Both chains are numbered straight through from the first residue shown, not by an antibody numbering scheme.

Target, the ApaG protein from Bacteroidota (possibly one domain of it): MITAITEGIKISVESHYKSEYSRIDGSTYYFDYRISIENRNPFTVQLMRRDWFIYDSLDAPKYVSGEGVVGQQPILEPGEIYTYSSGCELSSEIGYMTGHYTFQVTASGKEFPVMIPRFELILPAKLN
Binder, a nanobody, starting sequence: QVQLVESGGGLAQAGGSLRLSCAASGRTIRGLPTAWFRQPPGKEREFVAAGRWALDTTYYADSVKGRFTISRDNAKNTVYLQMNSLKPEDTAVYYCAATRGSDGLEVGDFDYWGQGTQVTVSS

Computed backbone of the complex, before any changes:
Amino acid sequence: MITAITEGIKISVESHYKSEYSRIDGSTYYFDYRISIENRNPFTVQLMRRDWFIYDSLDAPKYVSGEGVVGQQPILEPGEIYTYSSGCELSSEIGYMTGHYTFQVTASGKEFPVMIPRFELILPAKLN
Amino acid sequence: QVQLVESGGGLAQAGGSLRLSCAASGRTIRGLPTAWFRQPPGKEREFVAAGRWALDTTYYADSVKGRFTISRDNAKNTVYLQMNSLKPEDTAVYYCAATRGSDGLEVGDFDYWGQGTQVTVSS
């Protein structure tokens, strides 16, 4: 589990290789990940947008941006935690994801970036 | 590379049902997230439903919740959209899509697309 805190927002990431959804002979390597977002501020925030960078050692890098996550723009009151899961398929056994969310302070409308810590997408056999 | 081909579109009466199919070829869909989008006449392509099969999770646009169901058949390498209680506003070209990964359900989050199938719902 990888964790980072930006502007009072704690991001925690767990990722797992999913062998049952991967095909080595077809060079398709699937990973899921679970992200937890905790608002440690005394004010309410809303997740507005996401920006991802996806590195795949055998493919071009991919940049993904859009509104919210998994079709939602969660509002987090002080102390609230929001958790979601998603996945990423690589053409290689080695890659990583990183990026940021854009949050908004609901009372003022002020936006601020929150870093998503880099997490590795690597087959367990490659981890020594 | 995966190739996606939709079928099952056509004419339906309001209140009726249709089932769309999306056959994949070139590779098997396993945990590869898949989705249905639609483009109503004169409008932009919009999200309808998605499945993240490796997470056993499905997502629906508010306008279709309770009426549409996304599913898949691994043996046939096919994704379905069951459309019940059809309304005239469901009239659109329906597209099947798949992605290698993202958190999102927007057009830009999907890597592979079919050519679409027309669904027309009369009042």

The site is mostly β-strand surface with a few loops. It offers aromatics (Y30, Y33, W52, Y84), a hydrophobic patch (V64, V69, V70), two basic residues (R50, K62) and two acidic ones (D59, E89). In the starting model, the nanobody's CDR3 does most of the work. R100 forms salt bridges with target D59 and E89, D103 hydrogen-bonds to W52 and Y84, and D109 and D111 pair with R50 and K62. CDR1 contributes R27, which pairs with E89, and R30, which rests on Y21. CDR2 contributes R52, A54, L55 and Y59.

All structures here are computed, and each effect comes from comparing a model's interface scores for two designs, so nothing below is a lab measurement. Each round starts from the parent sequence, meaning the best design so far.

Round 1: L32Y and R52Q

This variant is predicted to be strongly destabilizing for binding, so the parent sequence stays as it is. In the parent, binder R52 (CDR2) hydrogen-bonds to target S86, while L32 (CDR1) only grazes E89. The model can't place the double mutant reliably, so there are no new contacts to read. Q52 is shorter than arginine and uncharged, which may weaken the hold on S86, but the two mutations aren't separated.

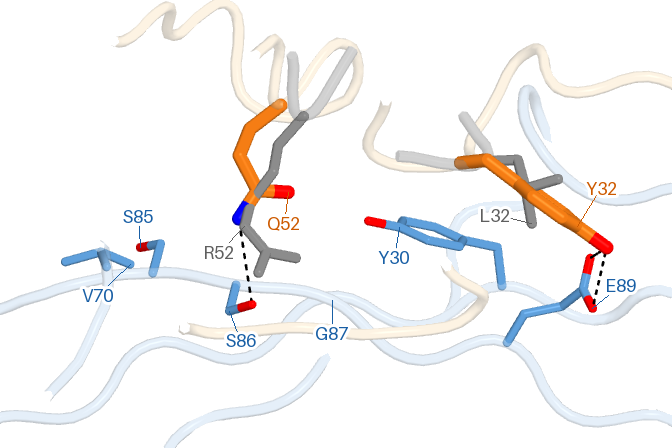
Close-up of R52Q and L32Y near target Y30, S85, S86 and E89, with the old side chains gray, the new ones orange and the target's residues blue. In every panel, a dashed line is a polar contact in that particular model; the description keeps to bonds found in a majority of the models.

Round 2: R27S and L105Q

As a result of R27S and L105Q, predicted affinity toward the target is lost by a wide margin, and neither mutation is kept. R27 (CDR1) makes a salt bridge with target E89 and lies against T28. L105 (CDR3) covers V70 and G71. Serine has no charge to offer E89, and glutamine puts a polar group where a greasy one met V70. Either could hurt, but the mutant's pose is too uncertain to say which does.

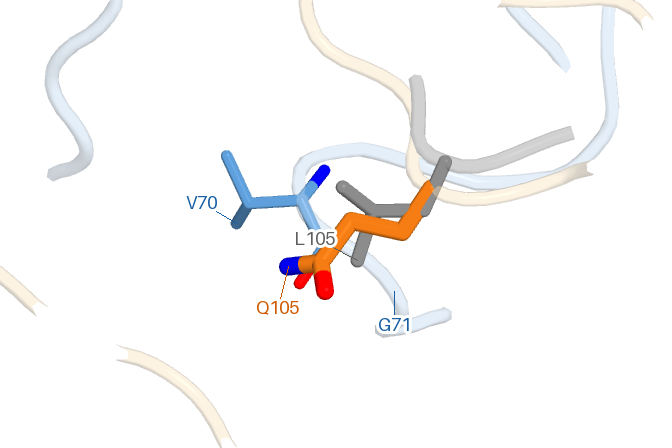
Close-up of L105Q beside target V70 and G71.

Round 3: L55Q and S102A

When L55Q and S102A are modeled together, the predicted complex is stabilized, and both go into the parent sequence. Q55 (CDR2) still touches S85 and S86 and adds a hydrogen bond to the backbone of S86, but gives up D32. A102 (CDR3) drops the serine's contact with V64 and its backbone hydrogen bond to S86, and its backbone bonds to R50 instead. The gain may come from this small rearrangement, though the contacts don't show which mutation matters more.

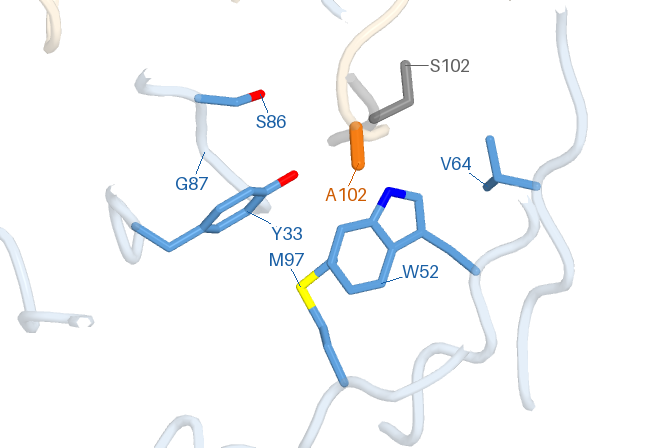
Close-up of S102A among target Y33, W52, V64, S86, G87 and M97.

Round 4: R30L, P33V, Q55L and D56G

On the matter of R30L, P33V, Q55L and D56G, predicted binding improves again, and all four are carried forward. L30 (CDR1) keeps its contact with target Y21 but gives up the arginine's hydrogen bond to the backbone of E20. L55 returns to its place against D32, S85 and S86, and the neighboring R52 now leans on S86 too. Positions 33 and 56 have no steady target contact before or after. One plausible reason is that uncharged leucine suits the face of Y21, but four mutations share the credit.

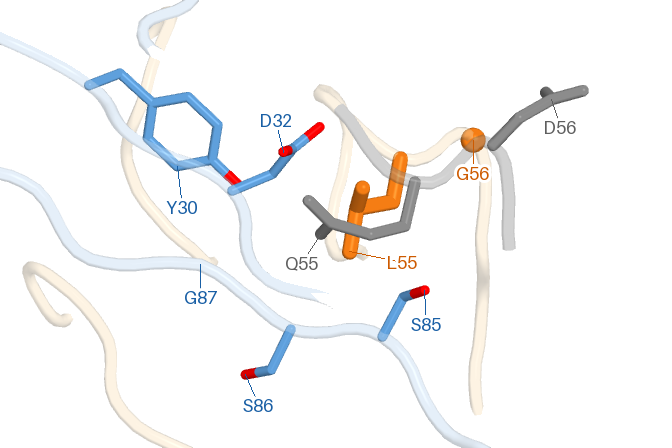
Close-up of Q55L and D56G with target Y30, D32, S85, S86 and G87.

Round 5: R52N, T57I and V107A

Status of R52N, T57I and V107A: predicted affinity is retained from the parent sequence, with no real change either way, so the parent stands. R52 hydrogen-bonds to and packs against target S86. N52 is shorter and only brushes Y30, S86 and G87. Positions 57 and 107 don't steadily touch the target in either version. The loss of R52's contacts apparently costs little here, or something else in the set offsets it.

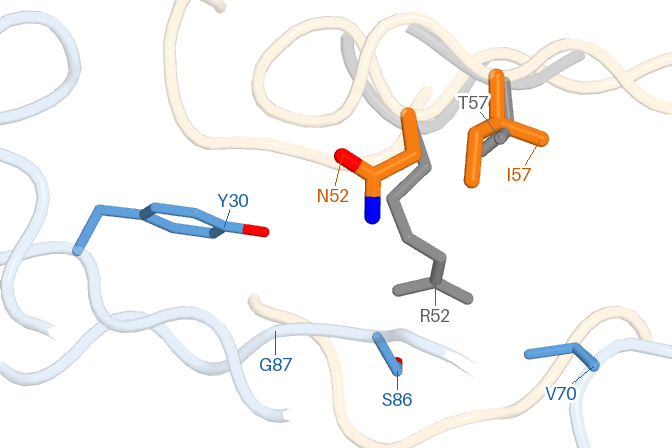
Close-up of R52N and T57I near target Y30, V70, S86 and G87.

Round 6: Y59L and A102F

This variant is predicted to be strongly destabilizing, and the parent sequence is unchanged. L59 (CDR2) still reaches V70. F102 (CDR3) gains contact with target I54, K62 and V64, but A102's backbone pairing with G87 disappears. Nearby, R100 loses its salt bridge with E89 and its bond to the backbone of L90. The likely reason is size: a bulky ring at 102 may push the rest of CDR3 out of place.

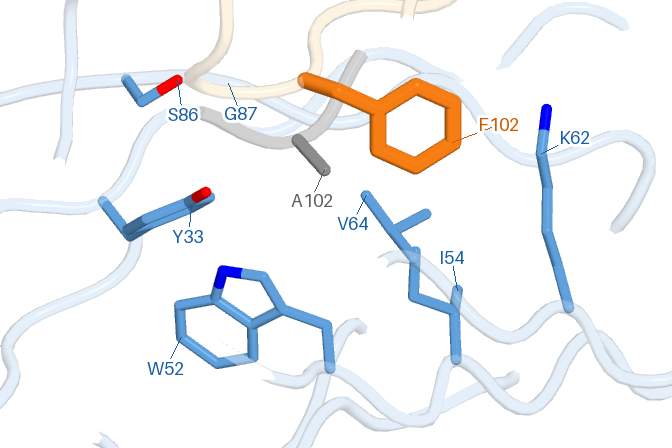
Close-up of A102F among target Y33, W52, I54, K62, V64, S86 and G87.

Round 7: R27Q and G104R

As a result of R27Q and G104R, predicted affinity is lost, again by a lot, and both are dropped. R27 holds target E89 through a salt bridge, which neutral glutamine cannot form. G104 (CDR3) sits at the edge of R50, so an arginine there probably brings positive charge toward positive charge. The mutant has no dependable pose, so its actual contacts remain unknown.

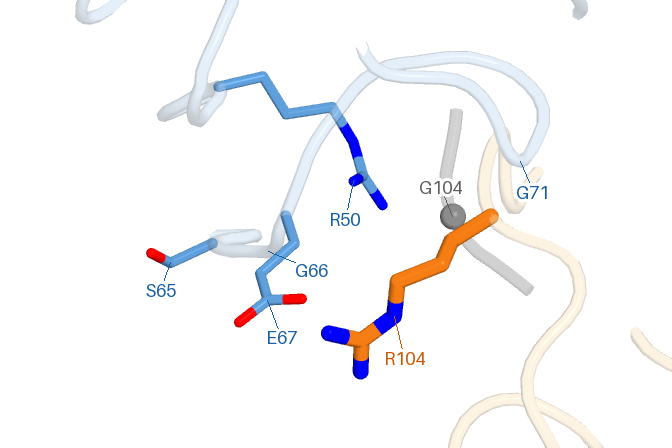
Close-up of G104R near target R50, S65, G66, E67 and G71.

Round 8: L30R and G31R

When L30R and G31R are modeled, the predicted complex is heavily destabilized, and the parent sequence holds. L30 rests on target Y21, and tiny G31 lies close to Y21, Y30 and E89. Two long, charged side chains side by side may crowd this spot. The starting design already had R30, so G31R is a reasonable suspect, but the unreliable pose can't confirm it.

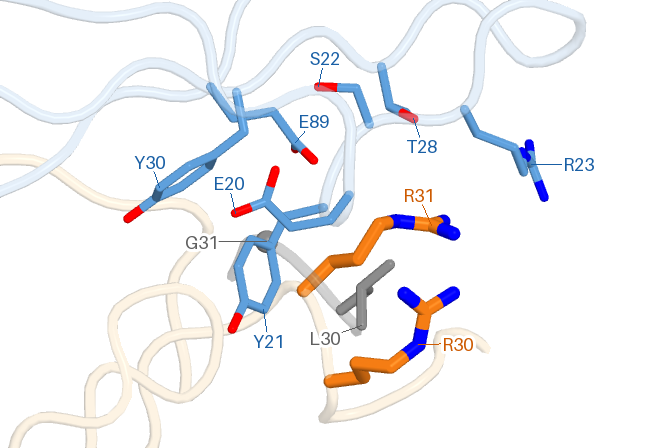
Close-up of L30R and G31R around target E20, Y21, R23, Y30 and E89.

Round 9: R52Q, T99D, D103H and D111E

On the matter of R52Q, T99D, D103H and D111E, predicted binding suffers badly, and none is kept. D103 (CDR3) has hydrogen bonds to target Y33, W52, Y84 and S86, plus backbone pairing with V70. H103 keeps only Y33 from that list, adds a backbone bond to R50, and packs against W52, I54, V64, C88 and M97. D99 gains a salt bridge with K62 just as E111 loses one. Q52 still bonds to S86. The lost polar network around D103 is the likeliest cause.

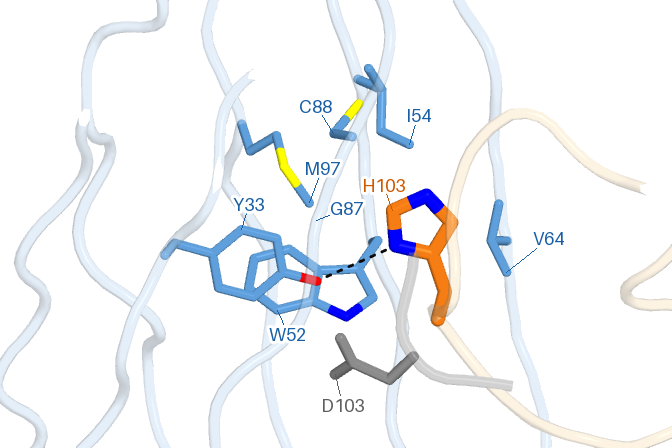
Close-up of D103H with target Y33, W52, I54, V64, G87, C88 and M97.

Round 10: R52K, D103N and D109N

Status of R52K, D103N and D109N: predicted affinity is far below that of the parent sequence, which remains in place. Asparagine is close to aspartate in size but has no charge. At 109 (CDR3) that rules out the salt bridge with target R50, and at 103 it removes a negative charge from a spot close to the same arginine. That fits the drop, although the model finds no trustworthy pose and K52 changed as well.

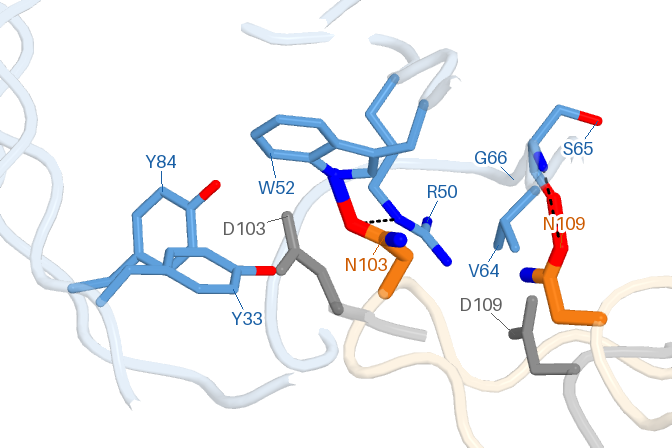
Close-up of D103N and D109N near target Y33, R50, W52, V64 and Y84.

Round 11: L30S, A102G and D109R

This variant is predicted to be strongly destabilizing, and nothing carries over. S30 still touches target Y21, and G102 keeps its backbone pairing with G87. R109, however, replaces a salt bridge with R50 by a second positive charge beside it. D103 shifts to pair with R50, and R100 loses its bonds to E89's backbone, L90 and S91. Charge repulsion at 109 is the simplest explanation.

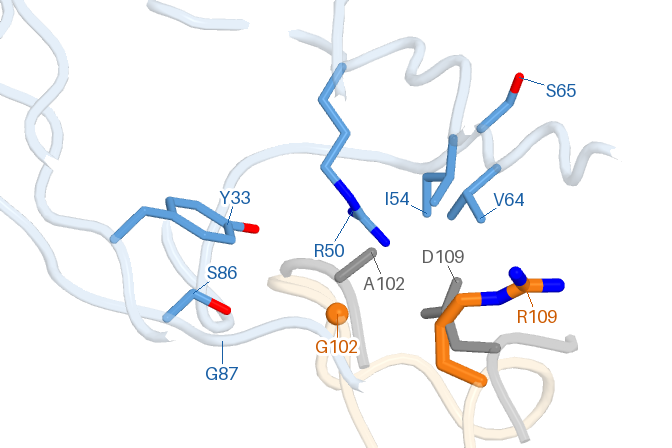
Close-up of A102G and D109R near target Y33, R50, I54, V64, S86 and G87.

Round 12: L32N, A102T and D103I

As a result of L32N, A102T and D103I, predicted affinity is lost by a large margin, so the parent sequence stays. Isoleucine at 103 cannot hydrogen-bond through its side chain, so the links D103 makes to target Y33, W52, Y84 and S86 have no replacement. That probably weighs most, but the pose is unreliable and T102 may contribute.

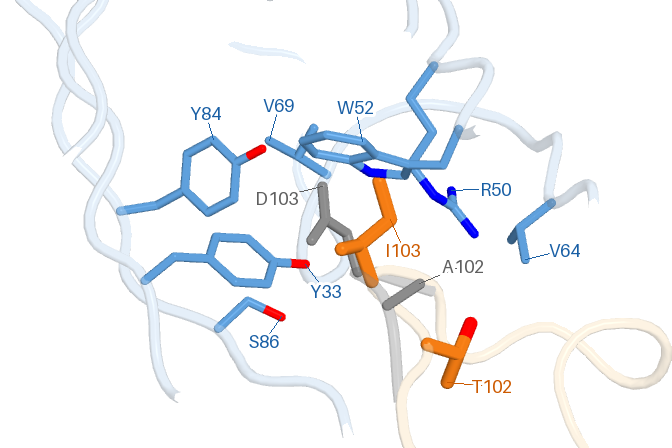
Close-up of D103I and A102T, with the variant laid onto the earlier design's pose, near target Y33, R50, W52, V64, Y84 and S86.

Round 13: T34V, R52N and V107A

When T34V, R52N and V107A are modeled, the predicted complex is stabilized, and all three join the parent sequence. N52 gives up R52's contacts with target S86 and hydrogen-bonds to Y30 instead. Neither 34 nor 107 steadily touches the target. R52N and V107A were also in round 5, where T57I took the place of T34V and nothing changed. So either T34V helps or T57I holds the set back, and the contacts don't say which.

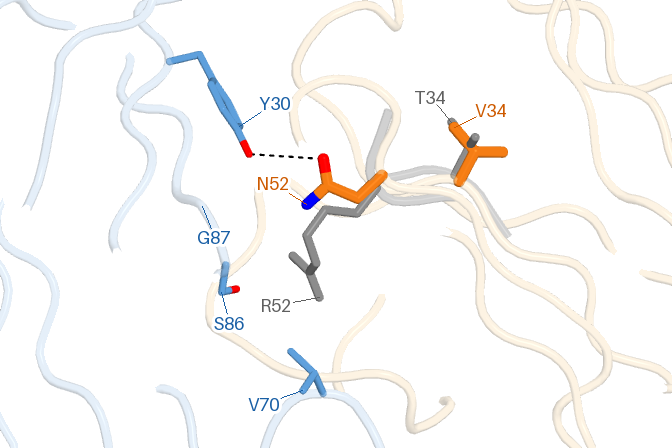
Close-up of R52N and T34V near target Y30, V70, S86 and G87.

Round 14: A54M, T99D and D103R

On the matter of A54M, T99D and D103R, predicted binding suffers severely, and the parent sequence is kept. D103R swaps a negative side chain for a positive one near target R50, which likely repels it. A54 (CDR2) fits against Y21 and Y30, where methionine is much larger. No reliable pose shows how the mutant settles.

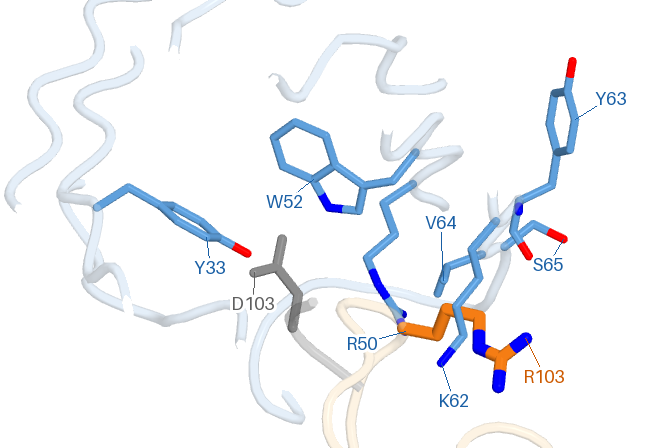
Close-up of D103R, with the variant laid onto the earlier design's pose, near target Y33, R50, W52, K62 and V64.

Round 15: L30R, V33I and A54P

Status of L30R, V33I and A54P: predicted affinity is plainly lower than the parent sequence's, and the three are set aside. R30 still touches target Y21, P54 still touches Y21 and Y30, and position 33 still has no steady contact. The listed contacts therefore don't explain the drop.

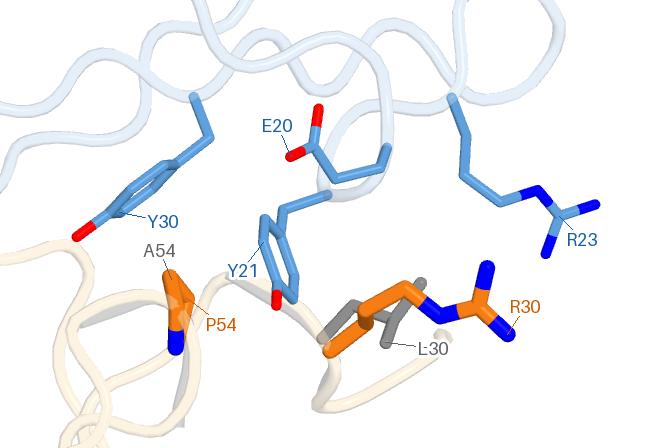
Close-up of L30R and A54P with target E20, Y21, R23 and Y30.

Round 16: R27K, T28L and A102F

This variant is predicted to be strongly destabilizing, so the parent sequence stands. K27 keeps the salt bridge with target E89, and L28 gains contact with R23. F102 loses A102's backbone bonds to R50 and G87 and its contact with V64, while R100 lets go of L90 and E106 of E67's backbone. As in round 6, the bulk of phenylalanine at 102 is the likely problem.

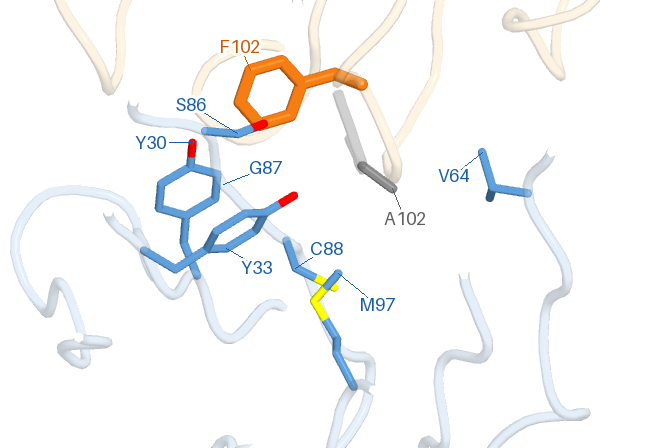
Close-up of A102F among target Y30, Y33, V64, S86, G87, C88 and M97.

The best design is therefore the one from round 13, predicted to be far better than the starting sequence: QVQLVESGGGLAQAGGSLRLSCAASGRTILGLVVAWFRQPPGKEREFVAAGNWALGTTYYADSVKGRFTISRDNAKNTVYLQMNSLKPEDTAVYYCAATRGADGLEAGDFDYWGQGTQVTVSS

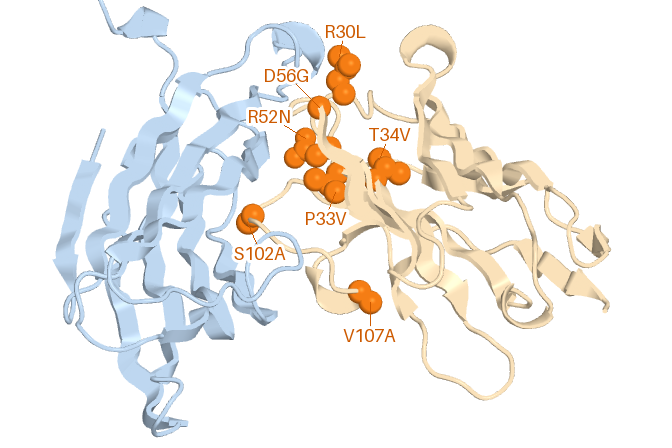
The whole final complex, with the target pale blue, the binder pale orange and the side chains that differ from the start shown as orange spheres.

What this target wants

The predictions favor a CDR3 that brings acid to the basic side of the site. Keep aspartate at 103, where H, N, I and R all appear in sets that lose heavily, and at 109, where N and R do too. D111 pairs with K62, and the one set that changes it also loses. R100 answers D59 and E89, and losing its contacts accompanies several of the bad results.

Position 102 favors alanine: small, with its backbone free to bond to R50 and G87. Phenylalanine fails there in two different sets, and glycine and threonine in one each.

In CDR1, keep a positive charge at 27 for E89. Arginine is the safe choice, since lysine keeps the salt bridge but is tested only alongside A102F. Leucine at 30 suits Y21, and extra arginines nearby look risky. In CDR2, keep 54 small against Y21 and Y30, and 55 leucine, though glutamine also appears in an improved design. Position 52 is more forgiving, with asparagine acceptable.

Avoid adding positive charge near R50 or bulk at 102. Most of these mutations were tested in groups, so treat single-residue lessons as leads, and whether any of these designs really binds is still unknown.